# Shaping a nanobody against ribosomal protein uS19

Our target is small ribosomal subunit protein uS19.

Target sequence: MPRSLKKGVFVDDHLLEKVLELNAKGEKRLIKTWSRRSTIVPEMVGHTIAVYNGKQHVPVYITENMVGHKLGEFAPTRTYRGHGKEAKATKKK

Starting nanobody: QLQLVESGGGLVQAGGSMRLSCAASRNIAGYRMGWHRQAPGKQRELVAKILLYIANYADSVKGRFTISRDNTKNTVYLQMNSLKVEDTAVYYCAARPGINADDYWGQGTQVTVSS

Co-folded model of the target and the binder:
Amino acid sequence: MPRSLKKGVFVDDHLLEKVLELNAKGEKRLIKTWSRRSTIVPEMVGHTIAVYNGKQHVPVYITENMVGHKLGEFAPTRTYRGHGKEAKATKKK
Amino acid sequence: QLQLVESGGGLVQAGGSMRLSCAASRNIAGYRMGWHRQAPGKQRELVAKILLYIANYADSVKGRFTISRDNTKNTVYLQMNSLKVEDTAVYYCAARPGINADDYWGQGTQVTVSS
Repeated sequence: MPRSLKKGVFVDDHLLEKVLELNAKGEKRLIKTWSRRSTIVPEMVGHTIAVYNGKQHVPVYITENMVGHKLGEFAPTRTYRGHGKEAKATKKK
Repeated sequence: QLQLVESGGGLVQAGGSMRLSCAASRNIAGYRMGWHRQAPGKQRELVAKILLYIANYADSVKGRFTISRDNTKNTVYLQMNSLKVEDTAVYYCAARPGINADDYWGQGTQVTVSS
């Protein structure tokens, strides 16, 4: 079990309720969300979730290896330029 | 129609523990379940909620209260530890069956914490 799931994961209520509704119906329709901070949980695997990135909703197909990560990690901004921390991290080899 | 019946309330000394139960008249496995409370002269406030295995708590009760559910008994619990006088209130069980549904409410159970 991912360590993040043990520490009181956050999932937006509306998002989780929609996922559960579709799972009960056996449907995989596109789900829109603004909740970049929601943690990906196993019930989301196989869904496509369109995650807002500040300009548009980016479709993200959820796979098992994404569980425990936040949705926003997979919907970056188009013109994102990292702060010094991220630039420093990319040069650390 | 869904009916919710709270039980387990009563009088308890500060520092004590109490477990509330909320029995549902039908299967609640997919429902968002919650506990709210209302003290005299105050607005009703959310105490804890649970959907699937995801639980959330009001800051005032974090670390002291635990919400849980037993779907085989269609029952939701609120374990309340380290009770304080300010926890005195009527506690209500609430259920939301789905994303666009109105909440169902129980009748409430009184919890009184004496010093």

Every structure and binding outcome we discuss comes from prediction, and none has been measured.

## Round 1: N100D

We begin with N100D in the nanobody's CDR3, numbering each chain sequentially. Predicted binding is essentially unchanged. Neither asparagine nor aspartate keeps a steady contact with the target, so the new charge has no obvious partner. The starting design remains our parent sequence, the one we build on.

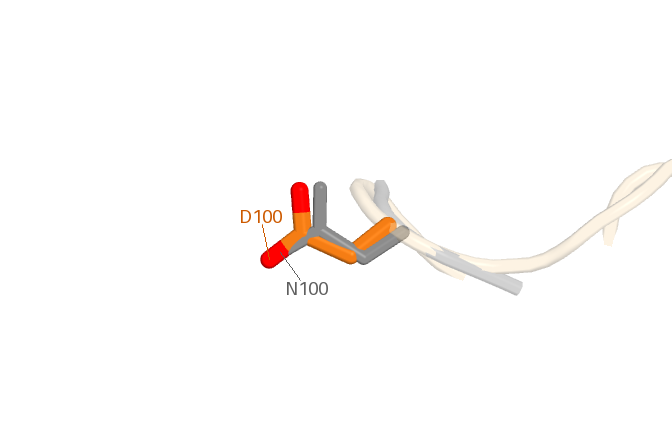
N100D, with no target residue near enough to draw; close-ups show the old side chain in gray, the new one in orange and target residues in blue. In every panel, a dashed line is a polar contact in that particular model; the discussion ignores those that don't recur across predictions.

## Round 2: Y53T/I99L

Next comes Y53T/I99L, spanning CDR2 and CDR3, and the predicted effect is strongly negative. In the parent sequence, Y53 lies against the target's E43 and hydrogen-bonds to it, while I99 rests on the target's H14, E17 and K18. The variant cannot be placed reliably, and we cannot tell which substitution is responsible. We keep neither.

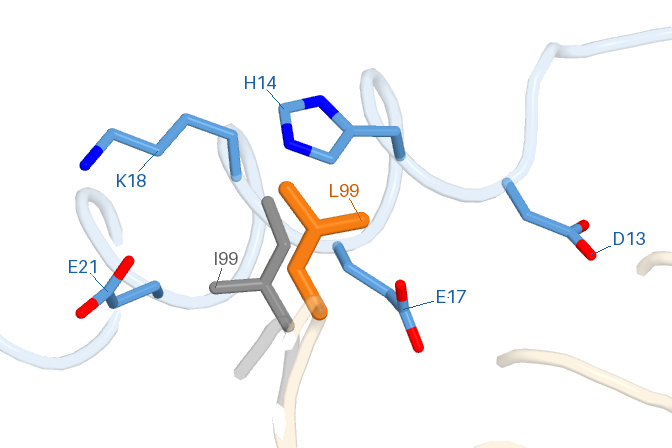
I99L, laid onto the earlier pose, beside target H14, E17 and K18.

## Round 3: I54F

With I54F in CDR2, predicted binding is reduced. Isoleucine meets a hydrophobic patch formed by the target's V11 and L16. Phenylalanine is hydrophobic too, yet it yields no trustworthy arrangement of the complex. Perhaps its ring is too large for the space, and I54 stays.

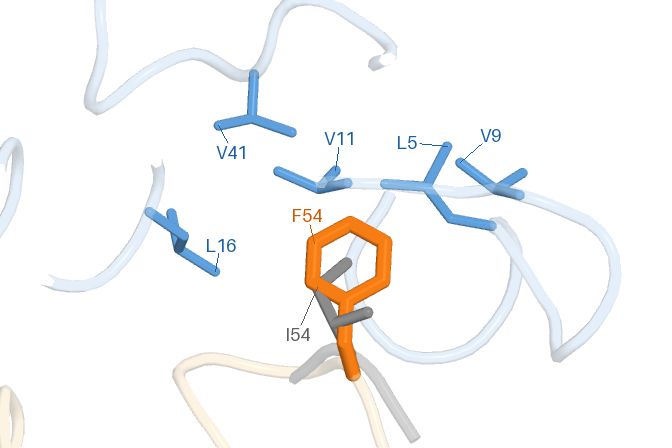
I54F among target L5, V9, V11, L16 and V41.

## Round 4: R32L

Now we move to CDR1, where R32L is expected to help. Arginine forms a salt bridge with the target's D13, and leucine trades it for simple packing against the same residue. Why might that pay? An exposed salt bridge often contributes little, because water competes for both charges, and leucine may fit more easily than arginine's broad tip. R32L joins the parent sequence.

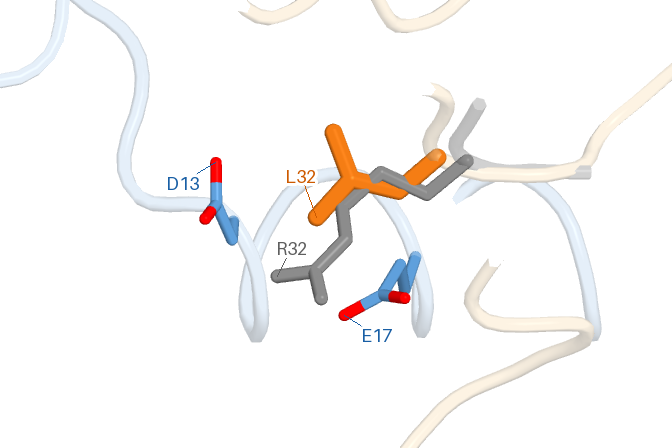
R32L beside target D13 and E17.

## Round 5: L51I

L51I, in CDR2, leaves predicted binding about the same. Both isomers sit against L16, E17 and L20 on a target helix. Moving the side chain's branch point preserves these contacts without an evident gain, so we keep leucine.

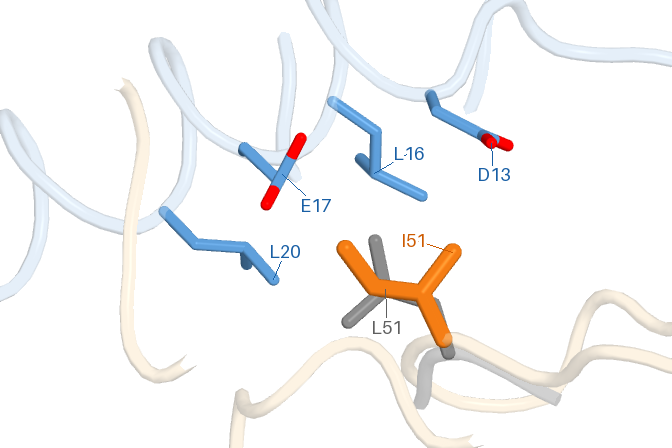
L51I with target D13, L16, E17 and L20.

## Round 6: Y53V

What about Y53V in CDR2? It is expected to hurt badly. Tyrosine offers the target's E43 both a packing surface and a hydrogen bond, whereas valine is short and its side chain cannot donate one. That loss is a plausible cause, although the variant gives no dependable structure to inspect. Y53 stays.

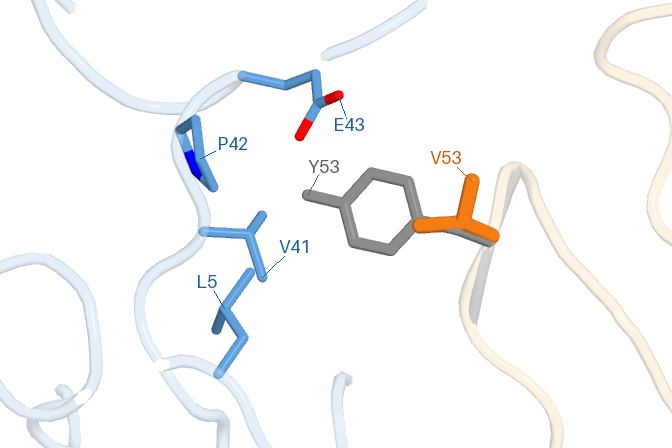
Y53V, superimposed on the earlier pose, near target V41, P42 and E43.

## Round 7: I99P/N100D

Here two CDR3 neighbours change together, I99P/N100D, and predicted binding is improved. In the parent sequence, I99 touches the target's H14 and K18; proline adds E17 and E21 along the same helix. D100 only grazes target H14, and the nanobody's K49 gains packing against target D13.

Since N100D alone is neutral in round 1, proline is the likelier contributor, perhaps by stiffening the loop, but we never see it alone. We carry both substitutions forward.

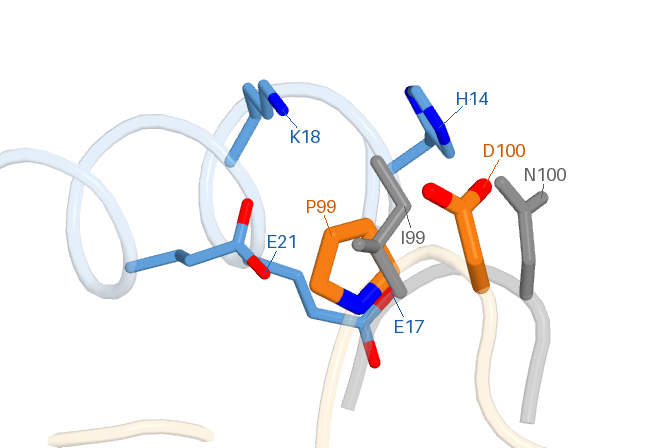
I99P/N100D alongside target H14, E17, K18 and E21.

## Round 8: L51E

For L51E in CDR2, the predicted effect is sharply negative. Leucine covers the target's L16, E17 and L20, while the glutamate variant finds no convincing placement. We can infer a double penalty: a charge pressed against two leucines, and repulsion from E17. The substitution is dropped.

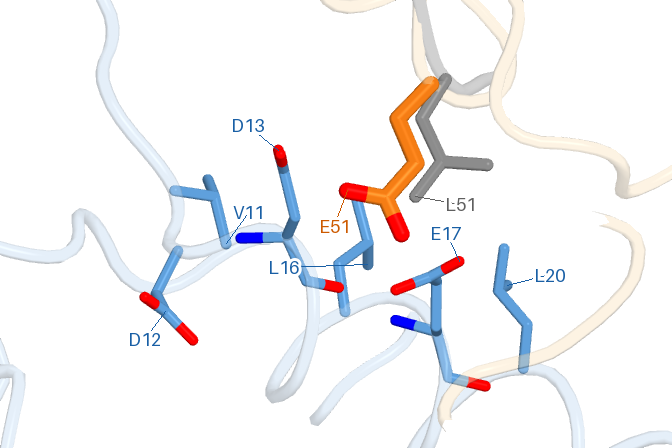
L51E, laid onto the earlier pose, near target D13, L16, E17 and L20.

## Round 9: L51I

L51I returns on the updated parent sequence, and predicted binding is again unchanged. Isoleucine meets the target's L16, E17 and L20 just as leucine does. The altered CDR3 apparently creates no preference between them, and leucine remains.

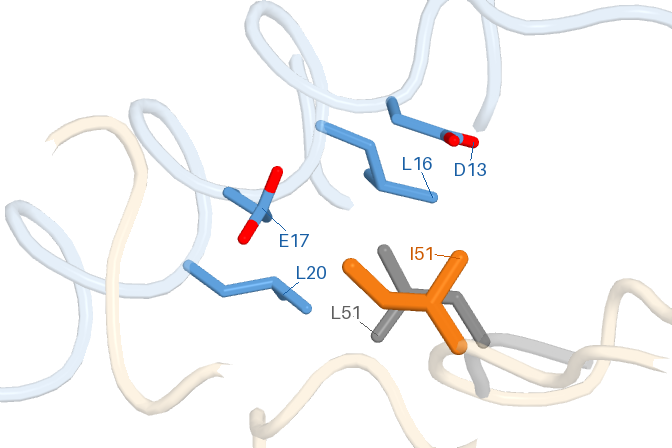
L51I facing target D13, L16, E17 and L20.

## Round 10: L32V/L52V

L32V/L52V shortens one leucine in CDR1 and another in CDR2. Predicted binding is greatly reduced. Beforehand, L32 leans on the target's D13 and E17, and L52 on its E43; afterwards, the complex is too uncertain to read. Valine may lack the reach at either site or at both, and we retain the leucines.

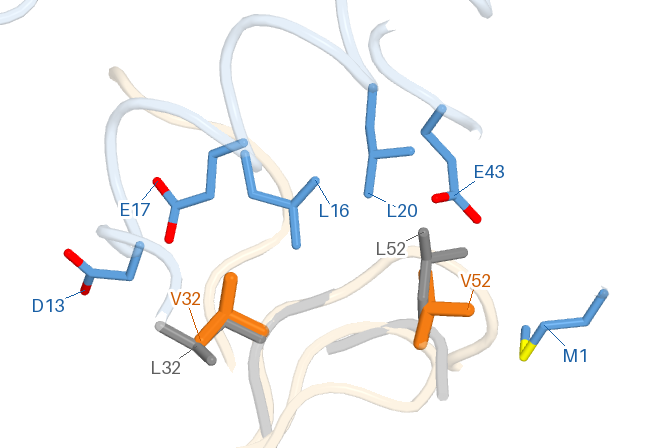
L32V/L52V with target D13, L16, E17, L20 and E43.

## Round 11: L52D/P99Y

Now take L52D/P99Y, in CDR2 and CDR3. This pair is expected to hurt severely. Aspartate puts a negative charge where L52 contacts the target's E43, and tyrosine puts a large ring where P99 nestles against the target helix. Either could be costly, but with both changed and no reliable pose, we cannot separate them. Neither is kept.

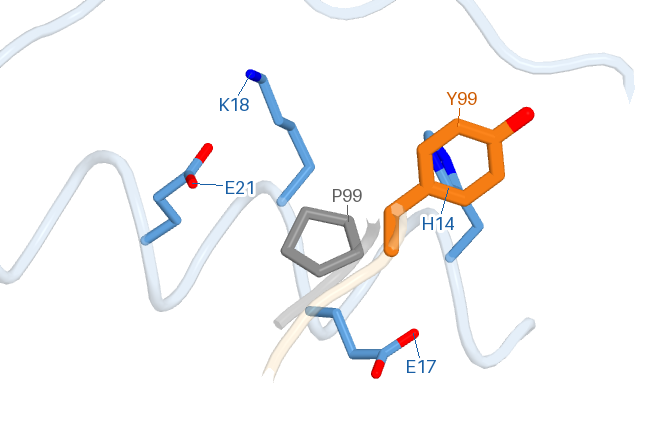
P99Y, overlaid on the earlier pose, with target H14, E17, K18 and E21.

## Round 12: L32F

Back in CDR1, L32F has a large negative predicted effect. Leucine fits against the target's D13 and E17, but phenylalanine leaves the nanobody without a well-defined position. A wide, rigid ring may crowd this spot, so leucine stays.

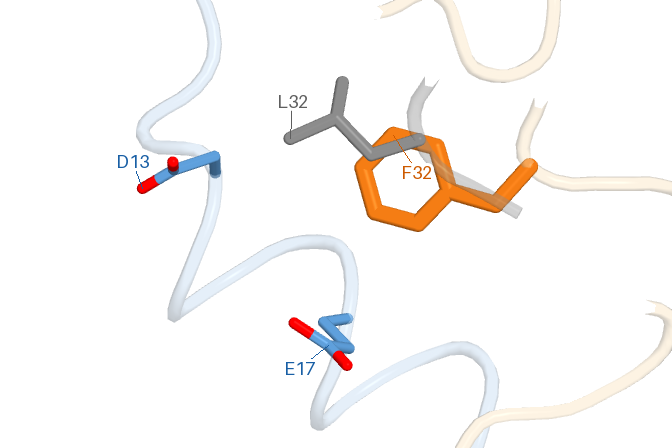
L32F next to target D13 and E17.

## Round 13: Y53L

With Y53L in CDR2, predicted binding is reduced. Tyrosine's hydrogen bond and packing with target E43 disappear, and leucine touches target K6 instead. The nanobody's I54 also picks up target V9, but these new contacts apparently do not compensate. Together with Y53V, this suggests that hydrophobicity alone is insufficient here, and we keep tyrosine.

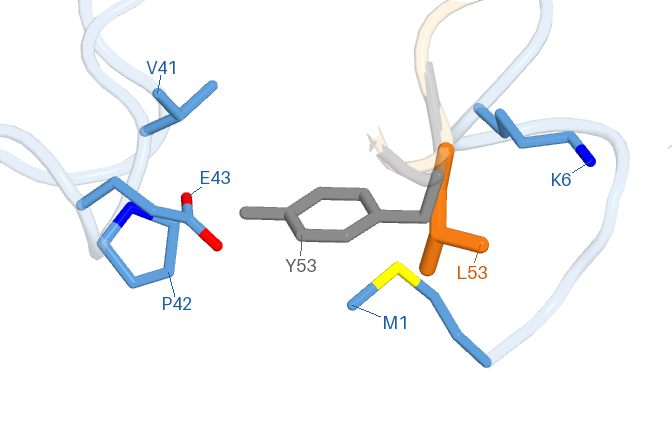
Y53L amid target M1, K6, V41, P42 and E43.

## Round 14: L51F/P99R

L51F/P99R enlarges a residue in each of CDR2 and CDR3, and the predicted effect is strongly negative. The original residues share one target helix, L51 at L16, E17 and L20, and P99 at H14, E17, K18 and E21. Extra bulk at either might disturb that fit, though no credible complex emerges to confirm it. The parent sequence stands.

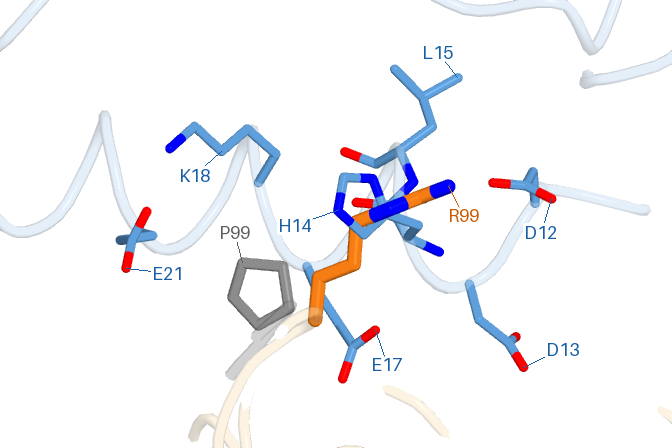
P99R, placed on the earlier pose, near target H14, E17, K18 and E21.

## Round 15: L32K

L32K brings a positive charge back to this CDR1 position, and predicted binding is about unchanged. Lysine preserves the packing against target D13 and E17 and adds a salt bridge to D13, while the nanobody's Y53 gains contact with target V41.

Notice that added contacts need not improve the prediction. Lysine's slender chain may simply stand in for leucine, with shape mattering more than charge. We stay with leucine.

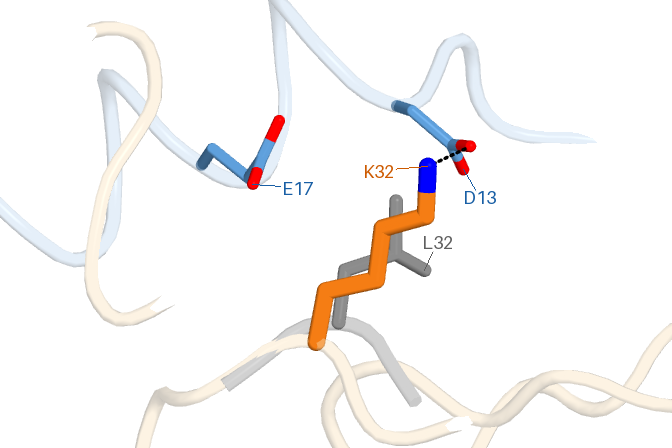
L32K beside target D13 and E17.

## Round 16: G30T

G30T, also in CDR1, has a positive predicted effect. Glycine and threonine each merely brush the target's L20, so the contacts do not explain the gain. Threonine might restrict the loop's flexibility, but that is conjecture. G30T enters the parent sequence.

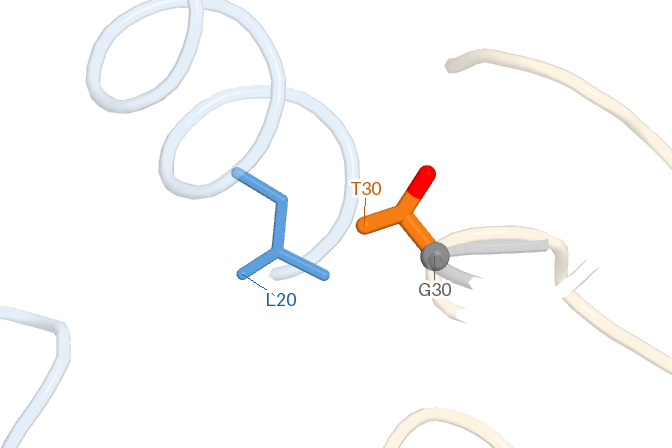
G30T near target L20.

## Round 17: L51V/P99M

With L51V/P99M, in CDR2 and CDR3, predicted binding is much reduced. Valine shortens the side chain that reaches target L16, E17 and L20, while methionine replaces the compact ring lying along that helix with a flexible chain. The variant's placement is unresolved, and either change could be responsible. We discard both.

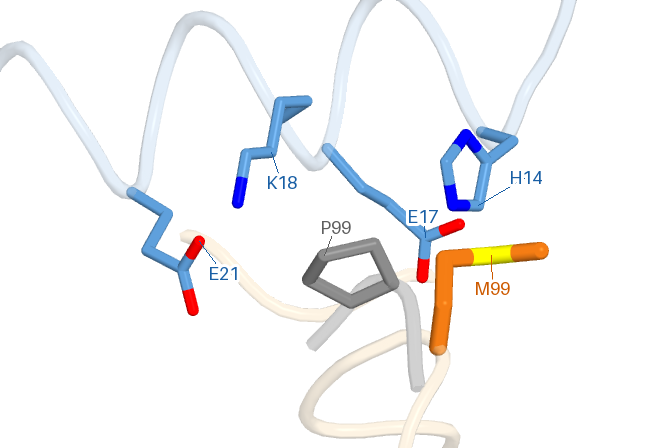
P99M, laid onto the earlier pose, beside target H14, E17, K18 and E21.

## Round 18: I54V

I54V trims one carbon from a CDR2 side chain and is expected to hurt. Both residues touch the target's V11, so no lost partner accounts for the result. Since phenylalanine also fares worse, we might infer that isoleucine's intermediate size suits this patch. I54 is retained.

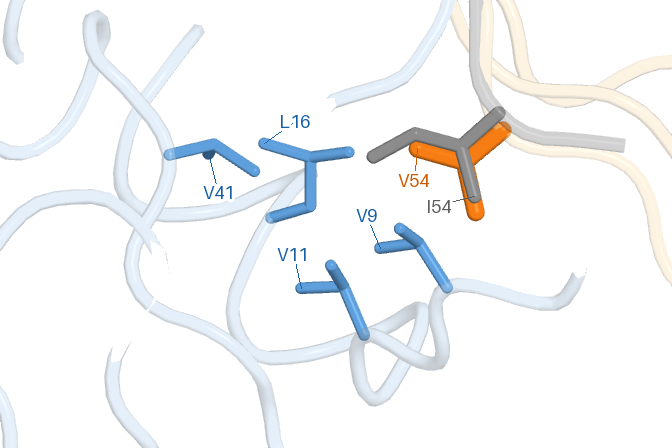
I54V among target V9, V11, L16 and V41.

## What this target wants from a binder

Our best design carries G30T/R32L/I99P/N100D. Its predicted binding is greatly improved over the start, and its modelled interface is moderately confident.

Final sequence: QLQLVESGGGLVQAGGSMRLSCAASRNIATYLMGWHRQAPGKQRELVAKILLYIANYADSVKGRFTISRDNTKNTVYLQMNSLKVEDTAVYYCAARPGPDADDYWGQGTQVTVSS

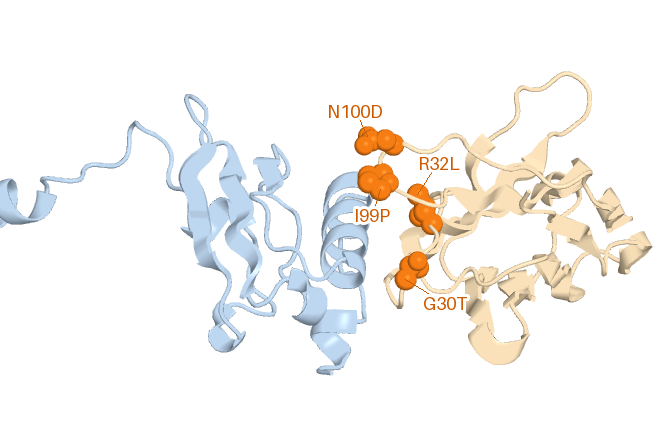
The whole final complex, with the target pale blue, the nanobody pale orange and side chains that differ from the start as orange spheres.

So what do the predictions favor? Along the target helix from D13 to E21, they favor close packing by moderately sized side chains: leucine or lysine at nanobody position 32, leucine or isoleucine at 51, and proline at 99, accompanied by D100. At the edge, they prefer threonine to glycine at 30. The nanobody's K49 and R96 form salt bridges to target D13 and E17, respectively, although no substitution tests them.

In CDR2, they favor tyrosine at 53, hydrogen-bonded to target E43 and also touching M1, and isoleucine at 54, against target V11. The nanobody's L52 spans target L16, L20 and E43, but is never varied alone.

The predictions disfavor phenylalanine at 32 or 54, glutamate at 51, valine at 54, and small or aliphatic replacements for Y53. Every pair that replaces L52 or P99 also fares poorly, though the individual causes remain open. Even on this acidic surface, the predictions appear to favor a good fit over an extra salt bridge.